User: The target is a DUF1905 domain-containing protein from the Terrabacteria group.

Target sequence: MSIVFDSKLEIIESYYIIRIPSTSSEKLPSRGMVMIEGILNGVAFHTPVEPDGKGSHWFKLDENLIKDVEVSAGDTVSLSIEPVSDWYEPDMPEDFMIAIHEAGLIDRWKEITPKAKWDWLRFIRSTKNPSTHQRRIEVACSKLQKGDTRPCCFDRSRCTIMDVSKSGILLD

Starting nanobody, numbered sequentially along the chain: EVQLQASGGGLVQAGGSLRLSCAASRSIRSFLKMGWYRQAPGKQRELVASIRNSDRINYPDSVKGRFAISRDNAENTVYLQMNSLKPEDTAVYYCNTRELSSQDFWGQGTQVTVSS

Co-folded model of the target and the binder:
Amino acid sequence: MSIVFDSKLEIIESYYIIRIPSTSSEKLPSRGMVMIEGILNGVAFHTPVEPDGKGSHWFKLDENLIKDVEVSAGDTVSLSIEPVSDWYEPDMPEDFMIAIHEAGLIDRWKEITPKAKWDWLRFIRSTKNPSTHQRRIEVACSKLQKGDTRPCCFDRSRCTIMDVSKSGILLD
Amino acid sequence: EVQLQASGGGLVQAGGSLRLSCAASRSIRSFLKMGWYRQAPGKQRELVASIRNSDRINYPDSVKGRFAISRDNAENTVYLQMNSLKPEDTAVYYCNTRELSSQDFWGQGTQVTVSS
């Protein structure tokens, strides 16, 4: 089912972002991260939409997509989106994948779902403290060695991209 | 409605190559996925290659390493390069696109015949 809305294209730091209106966000199948396919001003794209820490969702757009649609920050764009069950793989940090390799976990990593990989990415990246970041990588490897597929006790309702958020809440 | 025009088929000897083209009547950037299917007489239509708007590509094992799909957004065209052709590749080849809400569009087929 398509979810249709207009939104303003914003820039926070170097990120082009779209906030999903609460009335549209409520139609998504989860309050956590949802993988979507969509049309932005007639151009197809796919992305995860993430919790903004305020009860709604947001997502970032690739700069090349923005150039192709010829819009600028501050413009209102038309969106039509649909949740999909076939999740795209996350881009994992190099230091995490090195740790996965050194722990002998490559085959285990291939076995878990892309959605689970997104949960691990969000768990690891939701801090600006380097020692906490490293400790979370170690926790992830330990849990994966024990056969766990997802982080426990991770608050899935918060924004985890720290460049555009404060205390898990997307900046205004 | 989307119109898709497939071309480039023909008769070729085993081991030869062909390149199929699929021209779309509107911007291919508006499609979530484009692909090629084939149907031999008495058989089900089967996927040969697909490419998503993210450039994620999928091939079945029967053609992997021999066929290559690509696209040209400026020409609104998707291509299928077919190398090392075998007689079992003989079929009518169809291009297809998918847009949001799972709506598919199909082109007319182009015949590929591979002689032994």

Reply: Nothing here is measured: all structures and effects on binding are model predictions.

User: The first round is R29→Y + S30→D in the binder's CDR1. What happens?

Reply: R29 forms a salt bridge with target D68 and a backbone-to-backbone hydrogen bond with target A44, while S30 grazes the target's I39, G42 and A44. The variant ranks lower, so the starting design remains the reference, the best so far. No reliable pose emerges. Losing a positive charge and adding a negative one may suit this acidic face poorly.

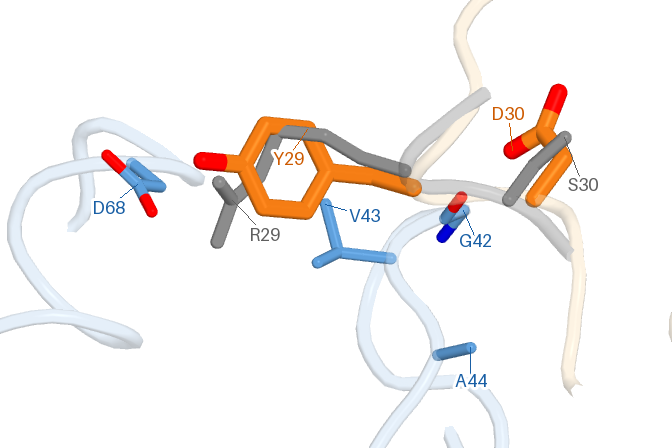
R29→Y + S30→D overlaid on the reference pose near target G42, V43, A44 and D68, with old side chains gray, new ones orange and target residues blue. Here and below, any dashes link polar atoms that lie close in one sampled model; the text counts only contacts that most of the models share.

User: What about R29→I + L100→R?

Reply: Besides R29, the partner of target D68, this changes CDR3's L100, which lies against target E37, I39, S80 and E82. The modelled interface deteriorates, and the binder's placement becomes uncertain. Arginine might pair with those glutamates, but any gain seems outweighed by losing the salt bridge, leucine's nonpolar fit, or both.

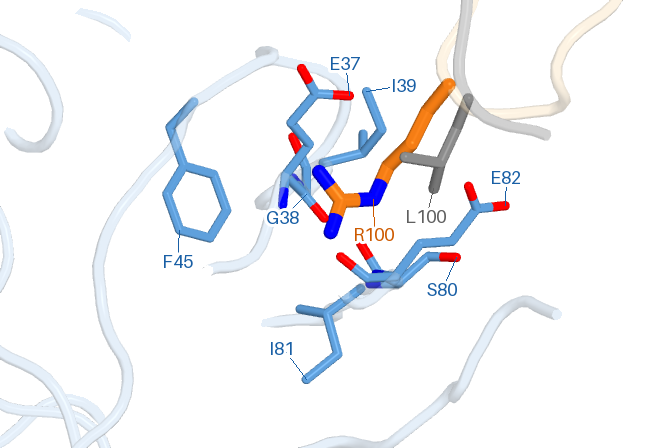
L100→R overlaid on the reference pose among target E37, I39, S80 and E82.

User: How does R52→K + R56→L fare in CDR2?

Reply: Both arginines rest against target Y88, with R52 salt-bridged to target E37 and R56 to target D86. The pair is predicted to stabilize the complex and becomes the reference. K52 stays against Y88, L56 makes no lasting contact, and binder L100 now also reaches target G38. Both salt bridges are gone, so the contacts don't readily explain the gain.

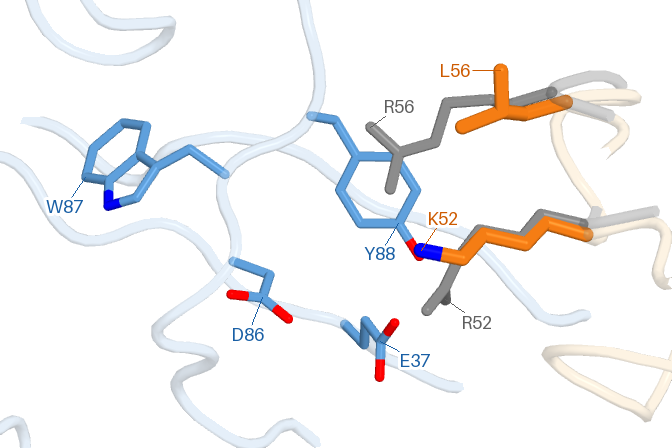
R52→K + R56→L beside target E37, D86 and Y88.

User: And R98→V + S101→Y in CDR3?

Reply: R98 makes a salt bridge with target E37. S101 hydrogen-bonds to target S2 and E82, and its backbone also bonds to E82. This variant ranks far lower and is dropped. It has no dependable pose, perhaps because valine cannot pair with E37 or because tyrosine is too bulky for serine's place.

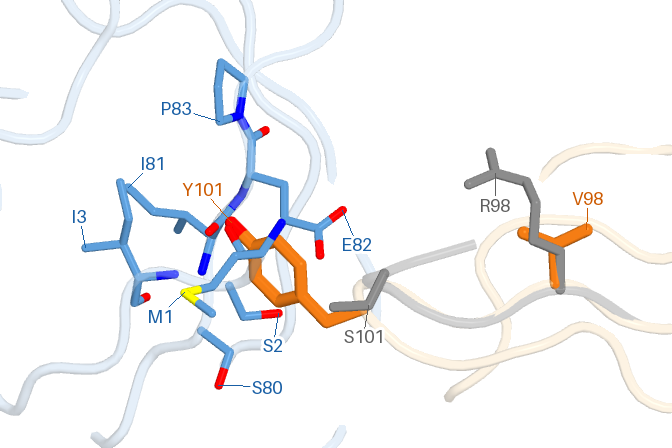
R98→V + S101→Y overlaid on the reference pose near target S2, S80 and E82.

User: What does R29→Y + K52→S do?

Reply: R29 holds target D68 and A44, and K52 leans on target Y88. The swaps are predicted to destabilize the complex greatly, so neither is kept. The model cannot settle on a pose. Two positive charges disappear together, along with lysine's long reach, and either swap could be responsible.

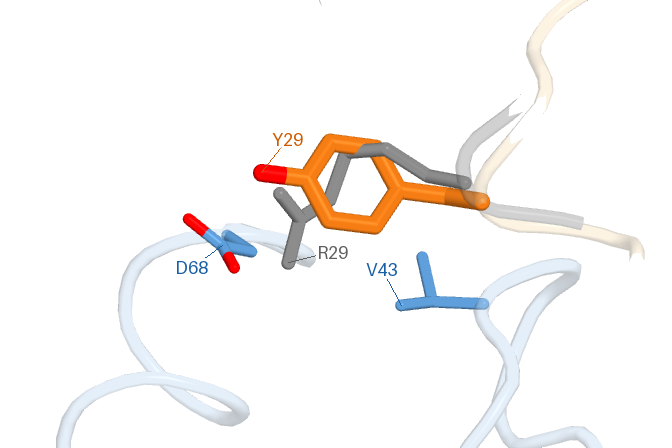
R29→Y overlaid on the reference pose beside target V43 and D68.

User: What about S102→F alone?

Reply: This CDR3 serine has no lasting contact with the target. The modelled interface deteriorates sharply, and serine stays. With no trustworthy pose, the cause is unclear, but a large aromatic ring may crowd the loop or change its shape.

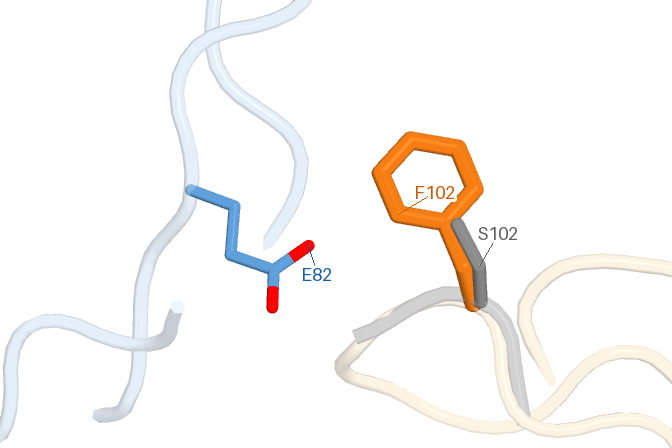
S102→F overlaid on the reference pose near target E82.

User: How about R98→K + S101→T?

Reply: These again alter the binder's salt bridge to target E37 and its hydrogen bonds to target S2 and E82. The design ranks far below the reference and is set aside. Charge and hydroxyl both survive, yet no clear pose does. Shape may therefore matter: lysine lacks arginine's broad bonding group, and threonine adds a branch near the backbone.

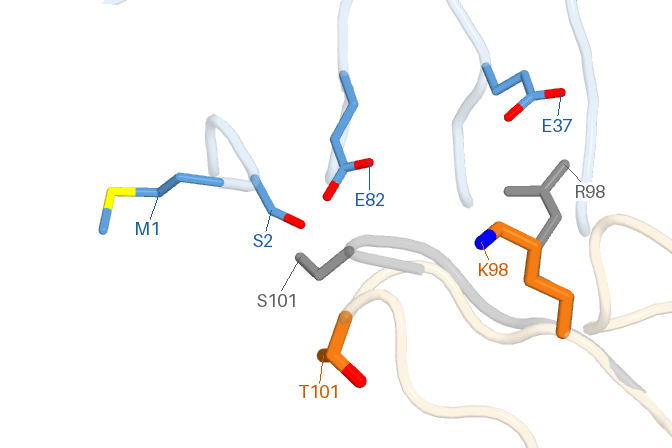
R98→K + S101→T overlaid on the reference pose near target S2, E37 and E82.

User: And S30→I + S101→Y?

Reply: S30 brushes target I39, G42 and A44, while S101 bonds to target S2 and E82. A large destabilization is predicted, and the reference stands. The binder's position is again unresolved. Enlarging residue 101 is a recurring suspect, though it has always come with another swap.

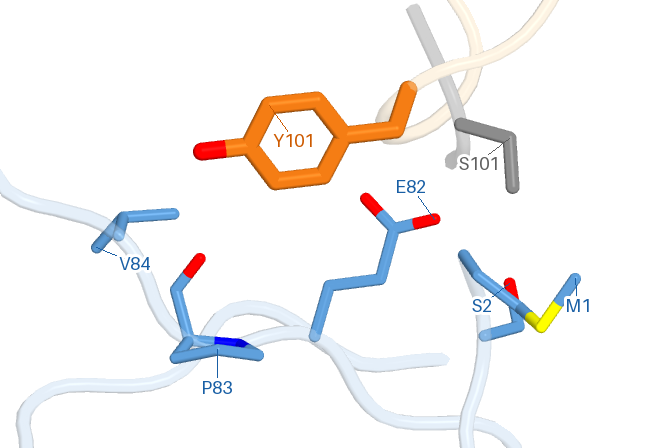
S101→Y overlaid on the reference pose near target S2, E82 and P83.

User: What happens with S54→T in CDR2?

Reply: S54 makes only glancing contact with target H46 and Y88. Threonine ranks far lower and is not kept. No pose is reliable enough to read contacts from, but the only addition is a methyl group, suggesting little room here or a backbone shape that disfavors branching.

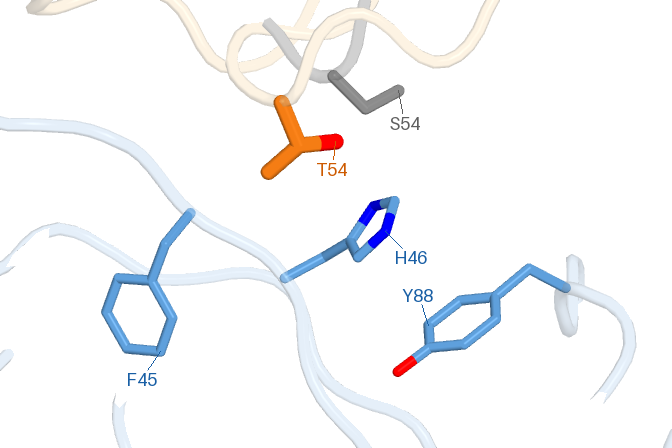
S54→T near target F45, H46 and Y88.

User: And S54→G?

Reply: The same serine, skimming target H46 and Y88, loses its side chain. The modelled interface improves greatly, making this the reference. G54 has no lasting target contact, but binder N53 gains contact with target F45 and trades a hydrogen bond to the backbone of target A44 for one to the backbone of H46. Binder R29 also gains contact with target V43. Glycine probably lets the loop settle more closely, which fits the threonine result.

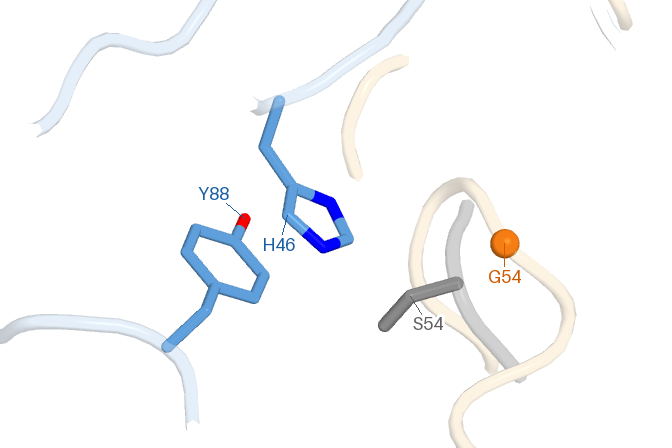
S54→G near target H46 and Y88.

User: What does M34→L + N53→T do?

Reply: M34, in CDR1, has no steady contact with the target. N53 lies along target A44, F45 and H46, hydrogen-bonding to both the side chain and backbone of H46. The pair ranks higher and is carried forward. L34 also stays out of contact, while T53 keeps A44, F45 and the side-chain bond to H46 but loses the backbone bond. Threonine may fit this partly nonpolar strand better, or leucine may support the loops from within; their contributions can't be separated.

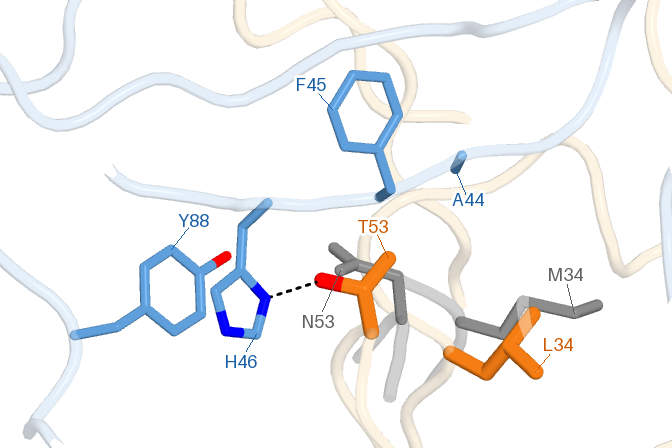
M34→L + N53→T with target A44, F45, H46 and Y88.

User: How does L32→R + L56→V fare?

Reply: CDR1's L32 sits against target E37 and A44, and in the current reference L56 touches target Y88. The swaps are predicted to destabilize the complex severely, so both leucines stay. No convincing pose remains. Arginine may fit poorly in leucine's space despite the nearby E37, or valine may be too short to reach Y88.

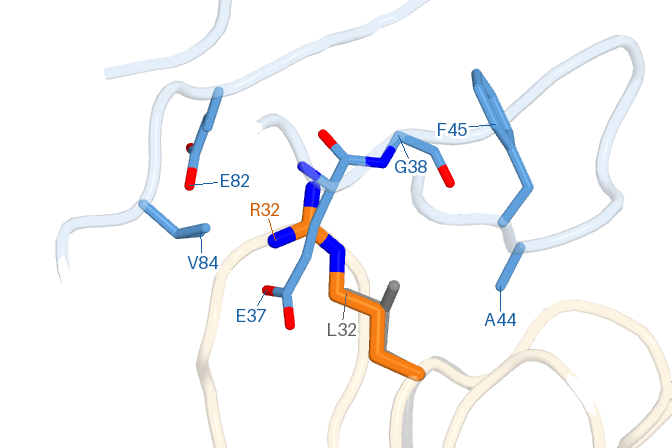
L32→R overlaid on the reference pose near target E37, A44 and E82.

User: What about S101→G?

Reply: S101 bonds to target S2 and E82 through its side chain, and to E82 through its backbone. The ranking is essentially unchanged, and the reference keeps serine. G101 retains the backbone bond, and binder L100 gains contact with target G38. The hydroxyl thus looks dispensable, and smallness may matter more.

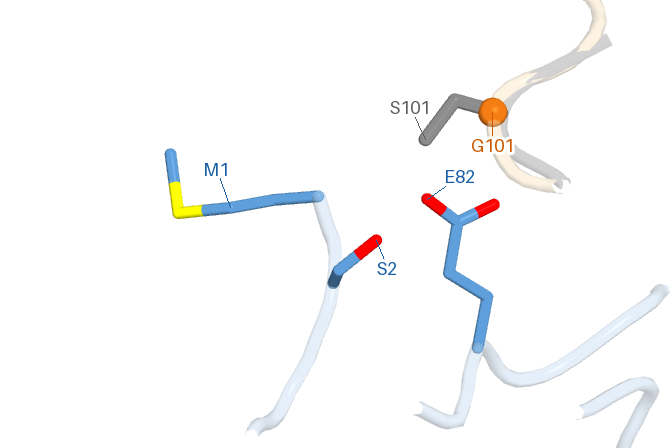
S101→G beside target M1, S2 and E82.

User: And L56→I + S101→G?

Reply: L56 contacts target Y88, and S101 bonds to target S2 and E82. The modelled interface holds about level, so neither swap is adopted. I56 still meets Y88 and G101 keeps the backbone bond to E82. Binder L100 adds target G38, and binder R29 adds a hydrogen bond to the backbone of target D68. Isoleucine seems to offer the aromatic ring much the same nonpolar surface as leucine.

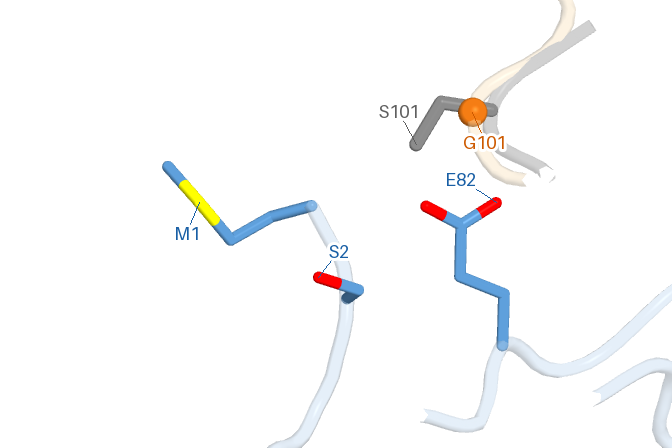
S101→G, from the paired swap, beside target M1, S2 and E82.

User: What happens with K52→R + D55→N in CDR2?

Reply: K52 now only brushes target Y88, and D55 has no lasting target contact. The variant ranks about the same, leaving the reference in place. R52 regains its salt bridge to target E37 and both rests against and hydrogen-bonds to Y88, while N55 stays out of contact. The cost of stripping water from these polar groups may offset the new bonds, or D55→N may mask a gain.

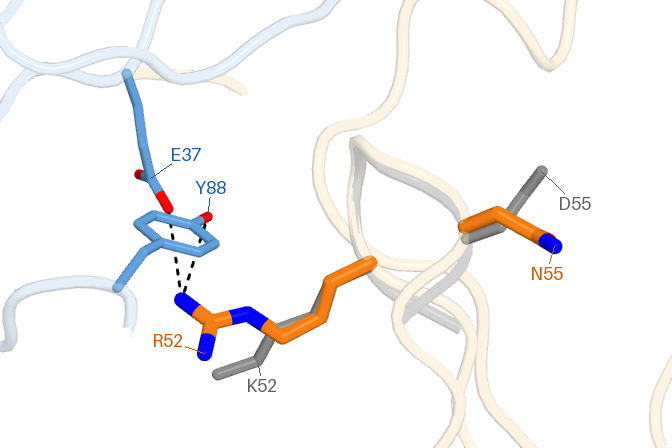
K52→R + D55→N near target E37 and Y88.

User: Which design is best overall?

Reply: The one carrying M34→L + R52→K + N53→T + S54→G + R56→L. It ranks far higher than the start, and its interface is predicted with confidence.

Final sequence: EVQLQASGGGLVQAGGSLRLSCAASRSIRSFLKLGWYRQAPGKQRELVASIKTGDLINYPDSVKGRFAISRDNAENTVYLQMNSLKPEDTAVYYCNTRELSSQDFWGQGTQVTVSS

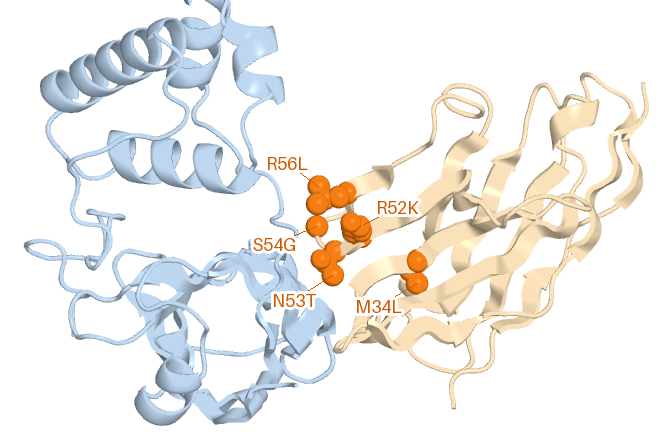
The whole final complex, with the target pale blue, the binder pale orange and side chains that differ from the start as orange spheres.

User: What does this target want from a binder?

Reply: The predictions favor arginines at binder positions 29 and 98, pairing with target D68 and E37, and leucines at 32 and 100, covering the target strands around E37, I39, A44, S80 and E82. These four were only changed in paired swaps, so their individual importance is inferred. Backbone hydrogen bonds from binder 29 to target A44 and from binder 101 to target E82 complete this core.

In CDR2, they favor glycine at 54, the clearest single gain. Threonine at 53, which arrived with L34, suits target A44, F45 and H46. Leucine or isoleucine serves at 56 against target Y88, and 52 appears to accept lysine or arginine. In CDR3, 101 does well as serine or glycine.

The predictions argue against threonine at 54, phenylalanine at 102 and, less certainly, larger side chains at 30 or 101. They also discourage replacing the core leucines with arginine: although this face is acidic, extra opportunities for salt bridges do not by themselves raise a design's ranking.